Interviewer: What is the target, and where does the binder sit?

Designer: The target is a VOC family protein from Bacteroidota, possibly one domain of it. The binder, a nanobody, sits on strands and neighbouring loops that mix hydrophobic and charged side chains. All structures and binding effects here come from computation, not measurement.

Interviewer: The target sequence is: MNIPNGHQTVMPYLMLNNASAFISFVQQVFNAELTLERKRNEHQLMHAEVQINNSTIMFCDATEEWKAHTANLFVYVANADETYQKAVNAGAETIMPLSNQDYGRTCGITDPTGNVWWITSIH

The starting nanobody is: QLQLQESGPGLVKPSETLSLTCTVSGGSVNTLYYLMSWIRQPPGKGLEWIGHISFMRDTAYNPSLKNRVTISVDTSKNQFSLKLSSVTAADTAVYYCAREDLYTSEIDSRGQGTLVTVSS

In silico complex, binder last:
Amino acid sequence: MNIPNGHQTVMPYLMLNNASAFISFVQQVFNAELTLERKRNEHQLMHAEVQINNSTIMFCDATEEWKAHTANLFVYVANADETYQKAVNAGAETIMPLSNQDYGRTCGITDPTGNVWWITSIH
Amino acid sequence: QLQLQESGPGLVKPSETLSLTCTVSGGSVNTLYYLMSWIRQPPGKGLEWIGHISFMRDTAYNPSLKNRVTISVDTSKNQFSLKLSSVTAADTAVYYCAREDLYTSEIDSRGQGTLVTVSS
Repeated sequence: MNIPNGHQTVMPYLMLNNASAFISFVQQVFNAELTLERKRNEHQLMHAEVQINNSTIMFCDATEEWKAHTANLFVYVANADETYQKAVNAGAETIMPLSNQDYGRTCGITDPTGNVWWITSIH
Repeated sequence: QLQLQESGPGLVKPSETLSLTCTVSGGSVNTLYYLMSWIRQPPGKGLEWIGHISFMRDTAYNPSLKNRVTISVDTSKNQFSLKLSSVTAADTAVYYCAREDLYTSEIDSRGQGTLVTVSS
């Protein structure tokens, strides 16, 4: 099976109410790279992709046919405390405060577009 | 080898709907990595993008054509179609169906084109 470079066998494909805000959030918080952006019109994206480290997320602005749904995403980061602060500074709401768990230093946040991120670093 | 072939009437009366079909062979019309596109070339002018459609059936259209354009896909026949409503003489052109690379936005395959004349 030959999937495109930069893609994985399973990838998130998000239908969002504000794809541009999502791009800004993941760039600021996770140092994501915008790898593809195809506009539907001046204000909406037909298709876009970002890469966080070696993982790709596909997304678009929701439509009447393809309505927005919230996602839960688990993300490993180098330093959960630093990433958490960037998330709050970018407008995220905290749903689980930073704490030490047997699986790592972790928190949960809701990004400005409604997706939940479970941010974890392993020390 | 991917091939695209336009079909449809070569003559359309003013105020009626121009309707064309593109038959895709050697590849699938239903593909993530490409957009299926319509372009045209009016006499003595350059190429003009009409619109495209994704595998999700999301569409984008040239705003200068306003709401006169509809692009659709029939996966069972491996075809995609153009409807352009309320035509005038300004819509006389050679019409091409094309496959557009999602990542580069370049046309990687194009049909031979079909002349559509809008005349009484």

Numbering runs sequentially along each chain, without an antibody scheme. What does Glu100Thr do in the binder's CDR3?

Designer: It ranks worse than the start, which remains the parent sequence, meaning the best design so far. Glu100 forms a salt bridge with target Arg38, and the threonine candidate has no reliable modelled placement. A short, neutral side chain probably cannot stand in for that charge pair.

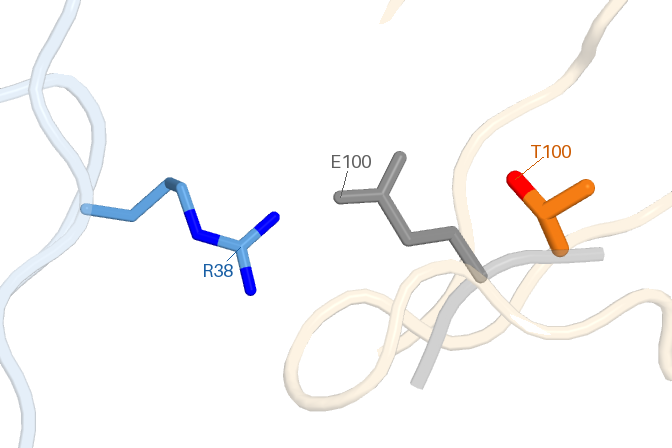
Glu100Thr is shown beside target Arg38, with the old side chain gray, the new one orange and the target residue blue. Dashes in these pictures mark polar contacts in a single prediction; the text counts only contacts that most of the models share.

Interviewer: What about Tyr103Phe, in the same loop?

Designer: That is predicted to be deleterious. Tyr103 rests against target Leu36 and Glu49 and hydrogen bonds to target His7 and Glu49. Phenylalanine keeps the ring but lacks the hydroxyl, which suggests that the polar contacts matter, although this candidate's placement is uncertain.

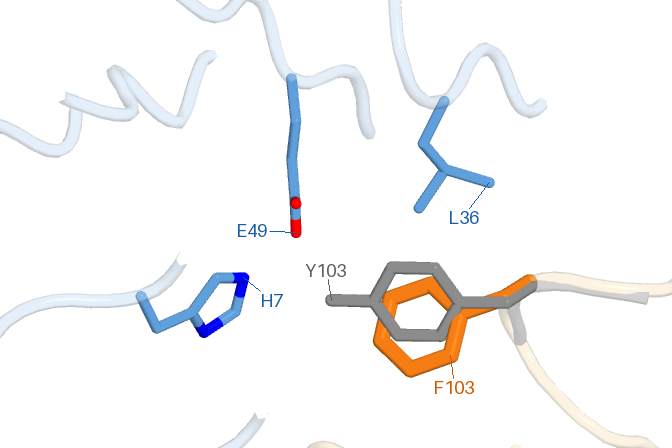
Tyr103Phe is laid onto the parent's pose, with target His7, Leu36 and Glu49.

Interviewer: How does Met56Leu fare in CDR2?

Designer: It gives a large predicted gain and becomes the parent sequence. Methionine touches target Met15 and Trp66, with a backbone hydrogen bond to the latter. Leucine gives up Met15 but keeps both Trp66 interactions, and binder Arg57 gains a salt bridge with target Glu65. The shorter, less flexible side chain may settle the loop in a way that favors this pairing.

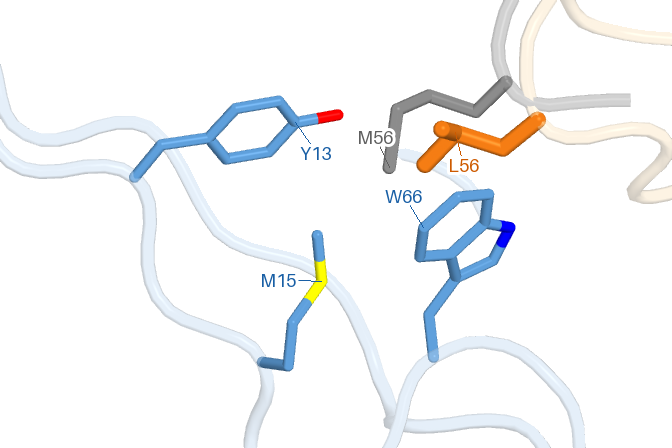
Met56Leu is shown with target Tyr13, Met15 and Trp66.

Interviewer: And Leu35Trp in CDR1?

Designer: The modelled interaction gets stronger, so tryptophan is carried forward alongside Leu56. Leucine at 35 leans only on target Met46, whereas tryptophan also reaches target Arg38 and His47. Its broad ring plausibly covers more of the strand surface.

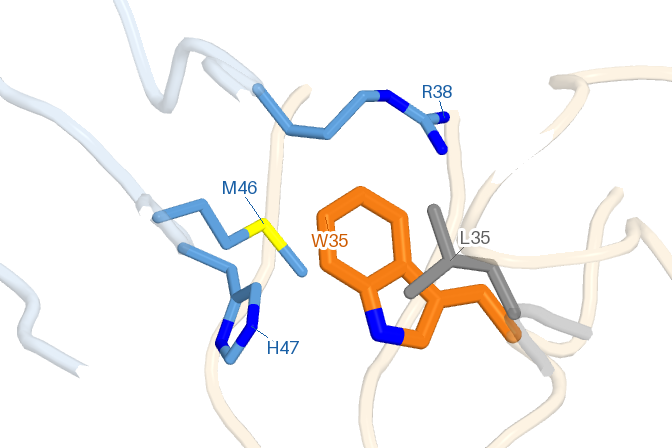
Leu35Trp appears beside target Arg38, Met46 and His47.

Interviewer: What happens with Ala60Trp in CDR2?

Designer: It ranks far worse. Alanine sits against target Arg40, and with tryptophan the binder cannot be placed with confidence. A likely reading is that this spot has room for a methyl group but not a double ring.

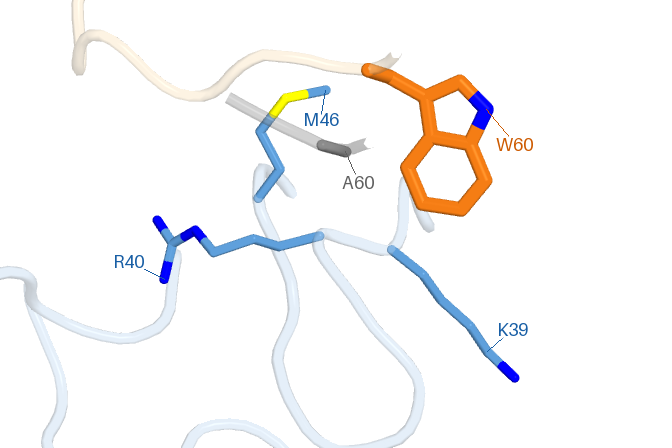
Ala60Trp is drawn with target Lys39, Arg40 and Met46.

Interviewer: And its neighbour, Thr59Ala?

Designer: The replacement is predicted to be neutral, and the parent sequence keeps threonine. Either residue only grazes target Arg40 and Met46, so there seems to be little to lose by trimming the side chain.

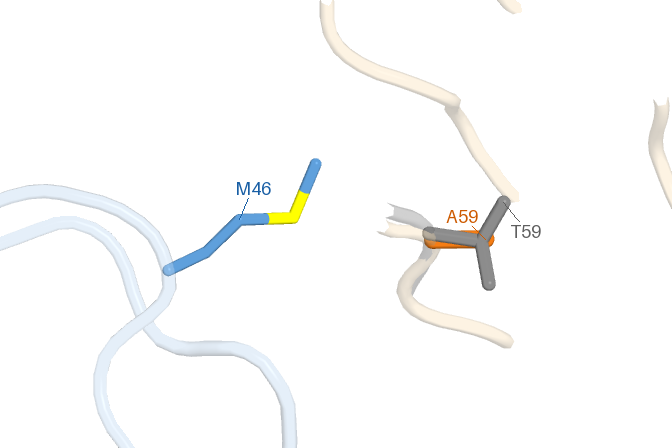
Thr59Ala is shown near target Met46.

Interviewer: What does Tyr33Phe do in CDR1?

Designer: It brings a large predicted loss. Both rings lie against target Pro4, so the contacts do not explain why removing the hydroxyl costs so much.

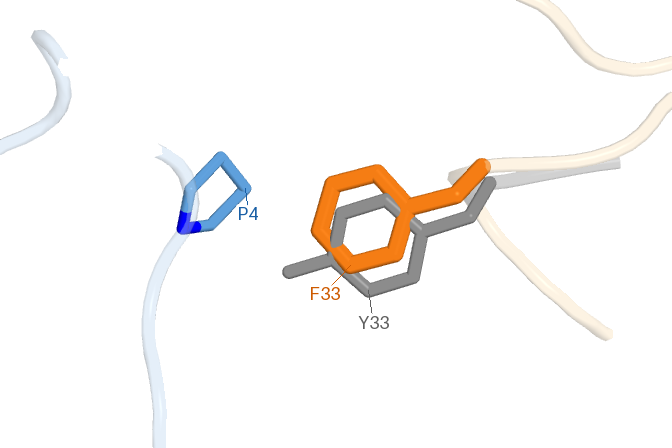
Tyr33Phe appears next to target Pro4.

Interviewer: How does Trp35Met compare with the parent sequence?

Designer: It underperforms in silico by a wide margin. Methionine still meets target Arg38 and Met46 but loses His47. A flexible hydrophobic chain apparently cannot supply the coverage of tryptophan's flat ring.

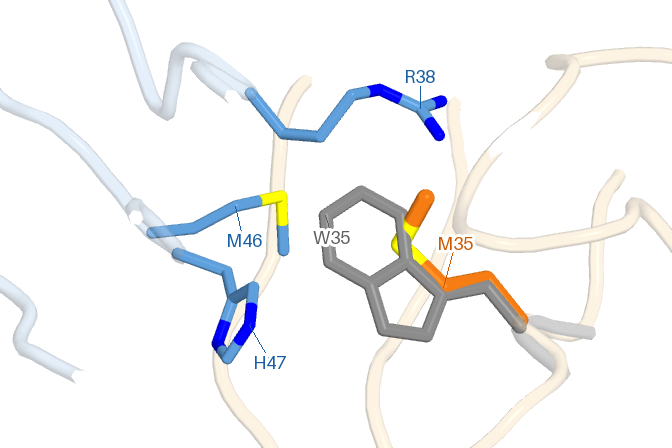
Trp35Met is drawn with target Arg38, Met46 and His47.

Interviewer: What about Leu56Ile in CDR2?

Designer: This candidate ranks worse. Isoleucine retains both the packing and the backbone hydrogen bond with target Trp66, leaving no lost contact to blame. Its branch lies closer to the backbone and might suit the loop less well, but that is conjecture.

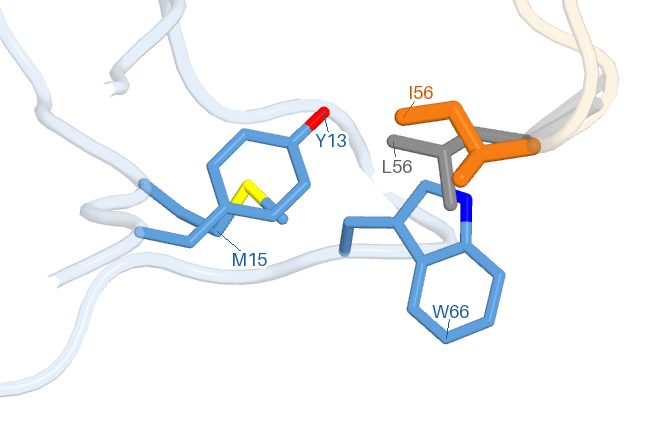
Leu56Ile is shown among target Tyr13, Met15 and Trp66.

Interviewer: And Leu32Phe in CDR1?

Designer: It is predicted to be beneficial and joins Trp35 and Leu56 in the parent sequence. Leucine has no consistent contact with the target, while phenylalanine nestles against target Tyr13, His47 and Met58, ring-bearing and sulfur-bearing neighbours that generally suit an aromatic group. Elsewhere, binder Tyr103 gains packing against target His7, and binder Tyr33 eases off target Pro4. The added contacts appear to outweigh that loss.

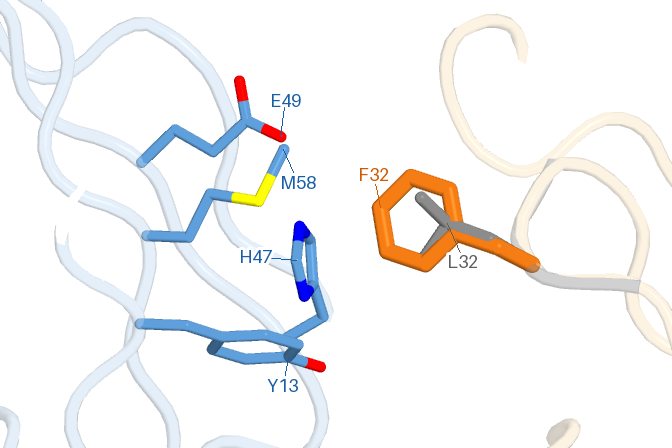
Leu32Phe appears with target Tyr13, His47, Glu49 and Met58.

Interviewer: How does Leu56Asp fare?

Designer: It is predicted to be strongly deleterious. Leucine lies against target Trp66, whereas the aspartate candidate has no dependable arrangement on the target. Burying a charge beside that ring would probably be costly, because the carboxylate would have to shed its water.

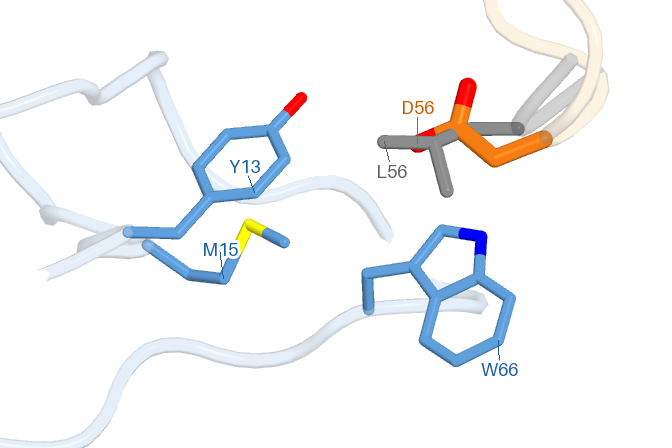
Leu56Asp is laid onto the parent's pose, with target Tyr13, Met15 and Trp66.

Interviewer: What does Trp35Leu do, now that Phe32 is present?

Designer: The modelled interaction gets weaker. Tryptophan's packing across target Arg38, Met46 and His47 shrinks to a faint touch on the first two, and binder Leu102 loses its contact with target Leu36. This agrees with the earlier comparison of these two residues, so the large ring seems useful with or without Phe32.

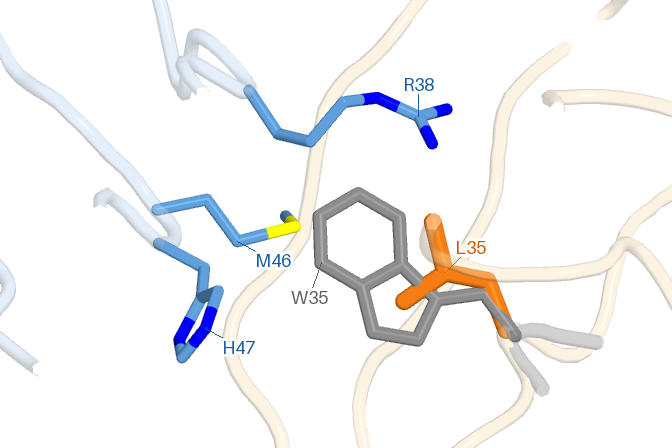
Trp35Leu is shown beside target Arg38, Met46 and His47.

Interviewer: And Leu56Tyr?

Designer: That candidate ranks far worse. Tyrosine keeps both interactions with target Trp66 and adds packing against target Tyr13, while binder Tyr103 gains a hydrogen bond to target His7. However, the salt bridge from binder Arg57 to target Glu65 disappears. The bulkier ring may shift CDR2, and extra contacts need not make up for that.

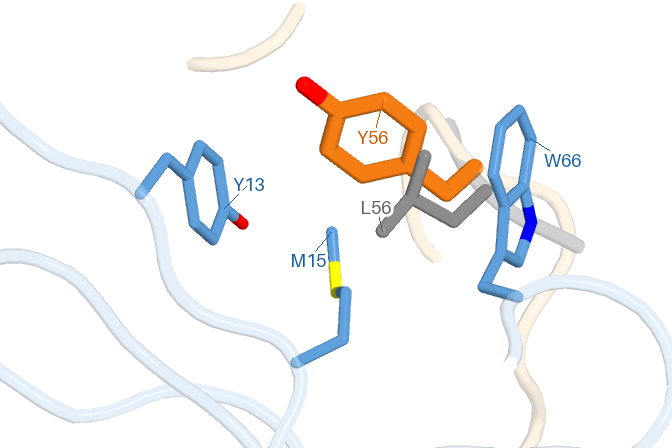
Leu56Tyr is drawn with target Tyr13, Met15 and Trp66.

Interviewer: What happens with Tyr33Met?

Designer: The result is a predicted loss. In this parent sequence tyrosine only brushes target Pro4, as does methionine. Binder Tyr103 gains a hydrogen bond to target His7, but binder Phe32 loses its packing against target Tyr13. Tyr33 may help shape CDR1, through a role that involves its hydroxyl, given the phenylalanine result.

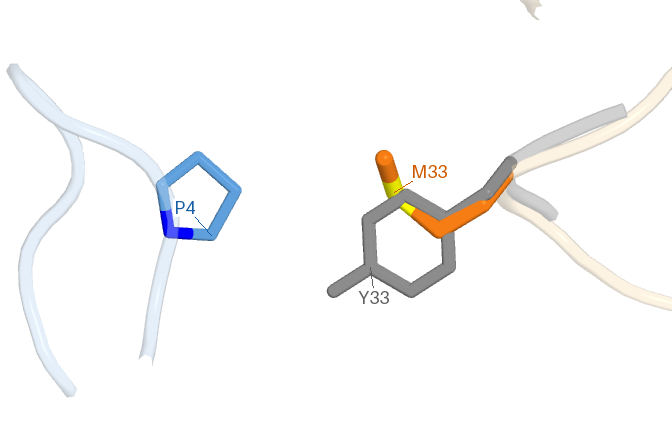
Tyr33Met appears near target Pro4.

Interviewer: How about Asp58Gly in CDR2?

Designer: The modelled interaction gets much weaker. Aspartate lies against target Arg40 and Met46 and forms a salt bridge with that arginine. Glycine leaves only a marginal contact with Met46. Binder Phe32 also loses target Tyr13, and binder Arg57 loses its bridge to target Glu65, so a more flexible backbone may compound the missing charge.

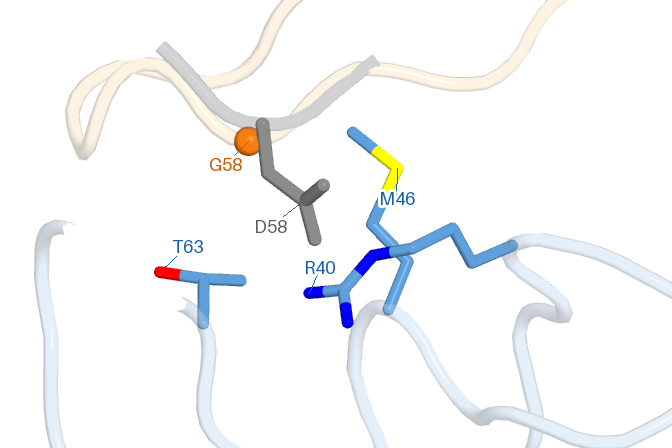
Asp58Gly is shown with target Arg40, Met46 and Thr63.

Interviewer: And Tyr103Asn in CDR3?

Designer: It underperforms badly in silico. Here tyrosine contacts target His7, Leu36 and Glu49 and hydrogen bonds to Glu49, while the asparagine candidate's position is unresolved. Taken with Tyr103Phe, this suggests that the site needs both the ring and the polar group at its tip.

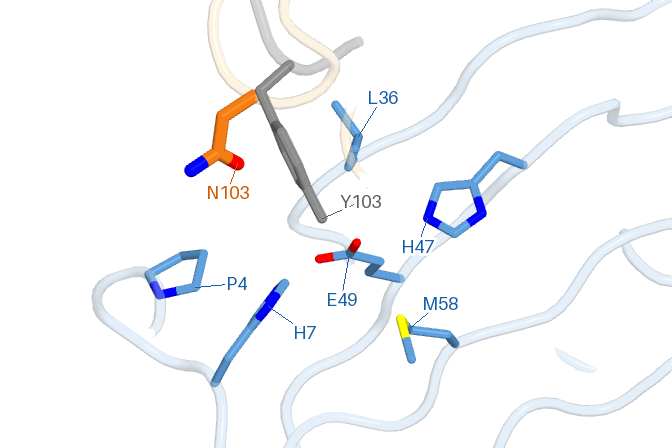
Tyr103Asn is drawn with target Pro4, His7, Leu36, His47, Glu49 and Met58.

Interviewer: Which design ranks best overall?

Designer: The one carrying Leu32Phe, Leu35Trp and Met56Leu. It ranks far better than the start, and its interface is predicted with confidence. Its sequence is: QLQLQESGPGLVKPSETLSLTCTVSGGSVNTFYYWMSWIRQPPGKGLEWIGHISFLRDTAYNPSLKNRVTISVDTSKNQFSLKLSSVTAADTAVYYCAREDLYTSEIDSRGQGTLVTVSS

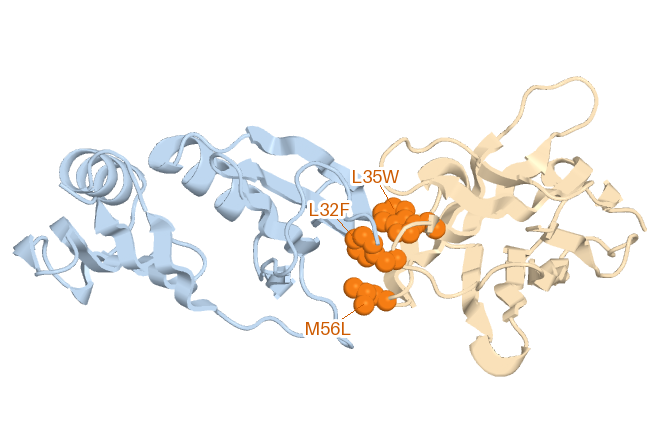
The whole final complex has the target in pale blue and the binder in pale orange, with side chains that differ from the start as orange spheres.

Interviewer: What does this target want from a binder?

Designer: The predictions favor aromatic coverage of the strands from CDR1, with Phe32 against target Tyr13, His47 and Met58, and Trp35 across target Arg38, Met46 and His47. Beside target Trp66 they favor leucine at binder position 56, where shape seems to matter as well as hydrophobicity, since methionine, isoleucine, tyrosine and aspartate all rank lower.

They also favor complementary charges, pairing binder Asp58 with target Arg40, binder Glu100 with target Arg38, and binder Arg57 with target Glu65. Binder Tyr103 supplies a ring for target His7 and Leu36 and a hydrogen bond to target Glu49. In the final model, binder His52 touches target Met46, and binder Leu102 and Ser105 hydrogen bond to target Arg38, though no candidate varies those three or Arg57.

The predictions argue against bulk at binder position 60, smaller side chains at 35, removing the acids at 58 and 100, and replacing the tyrosines at 103 and 33, even though the latter hardly meets the target.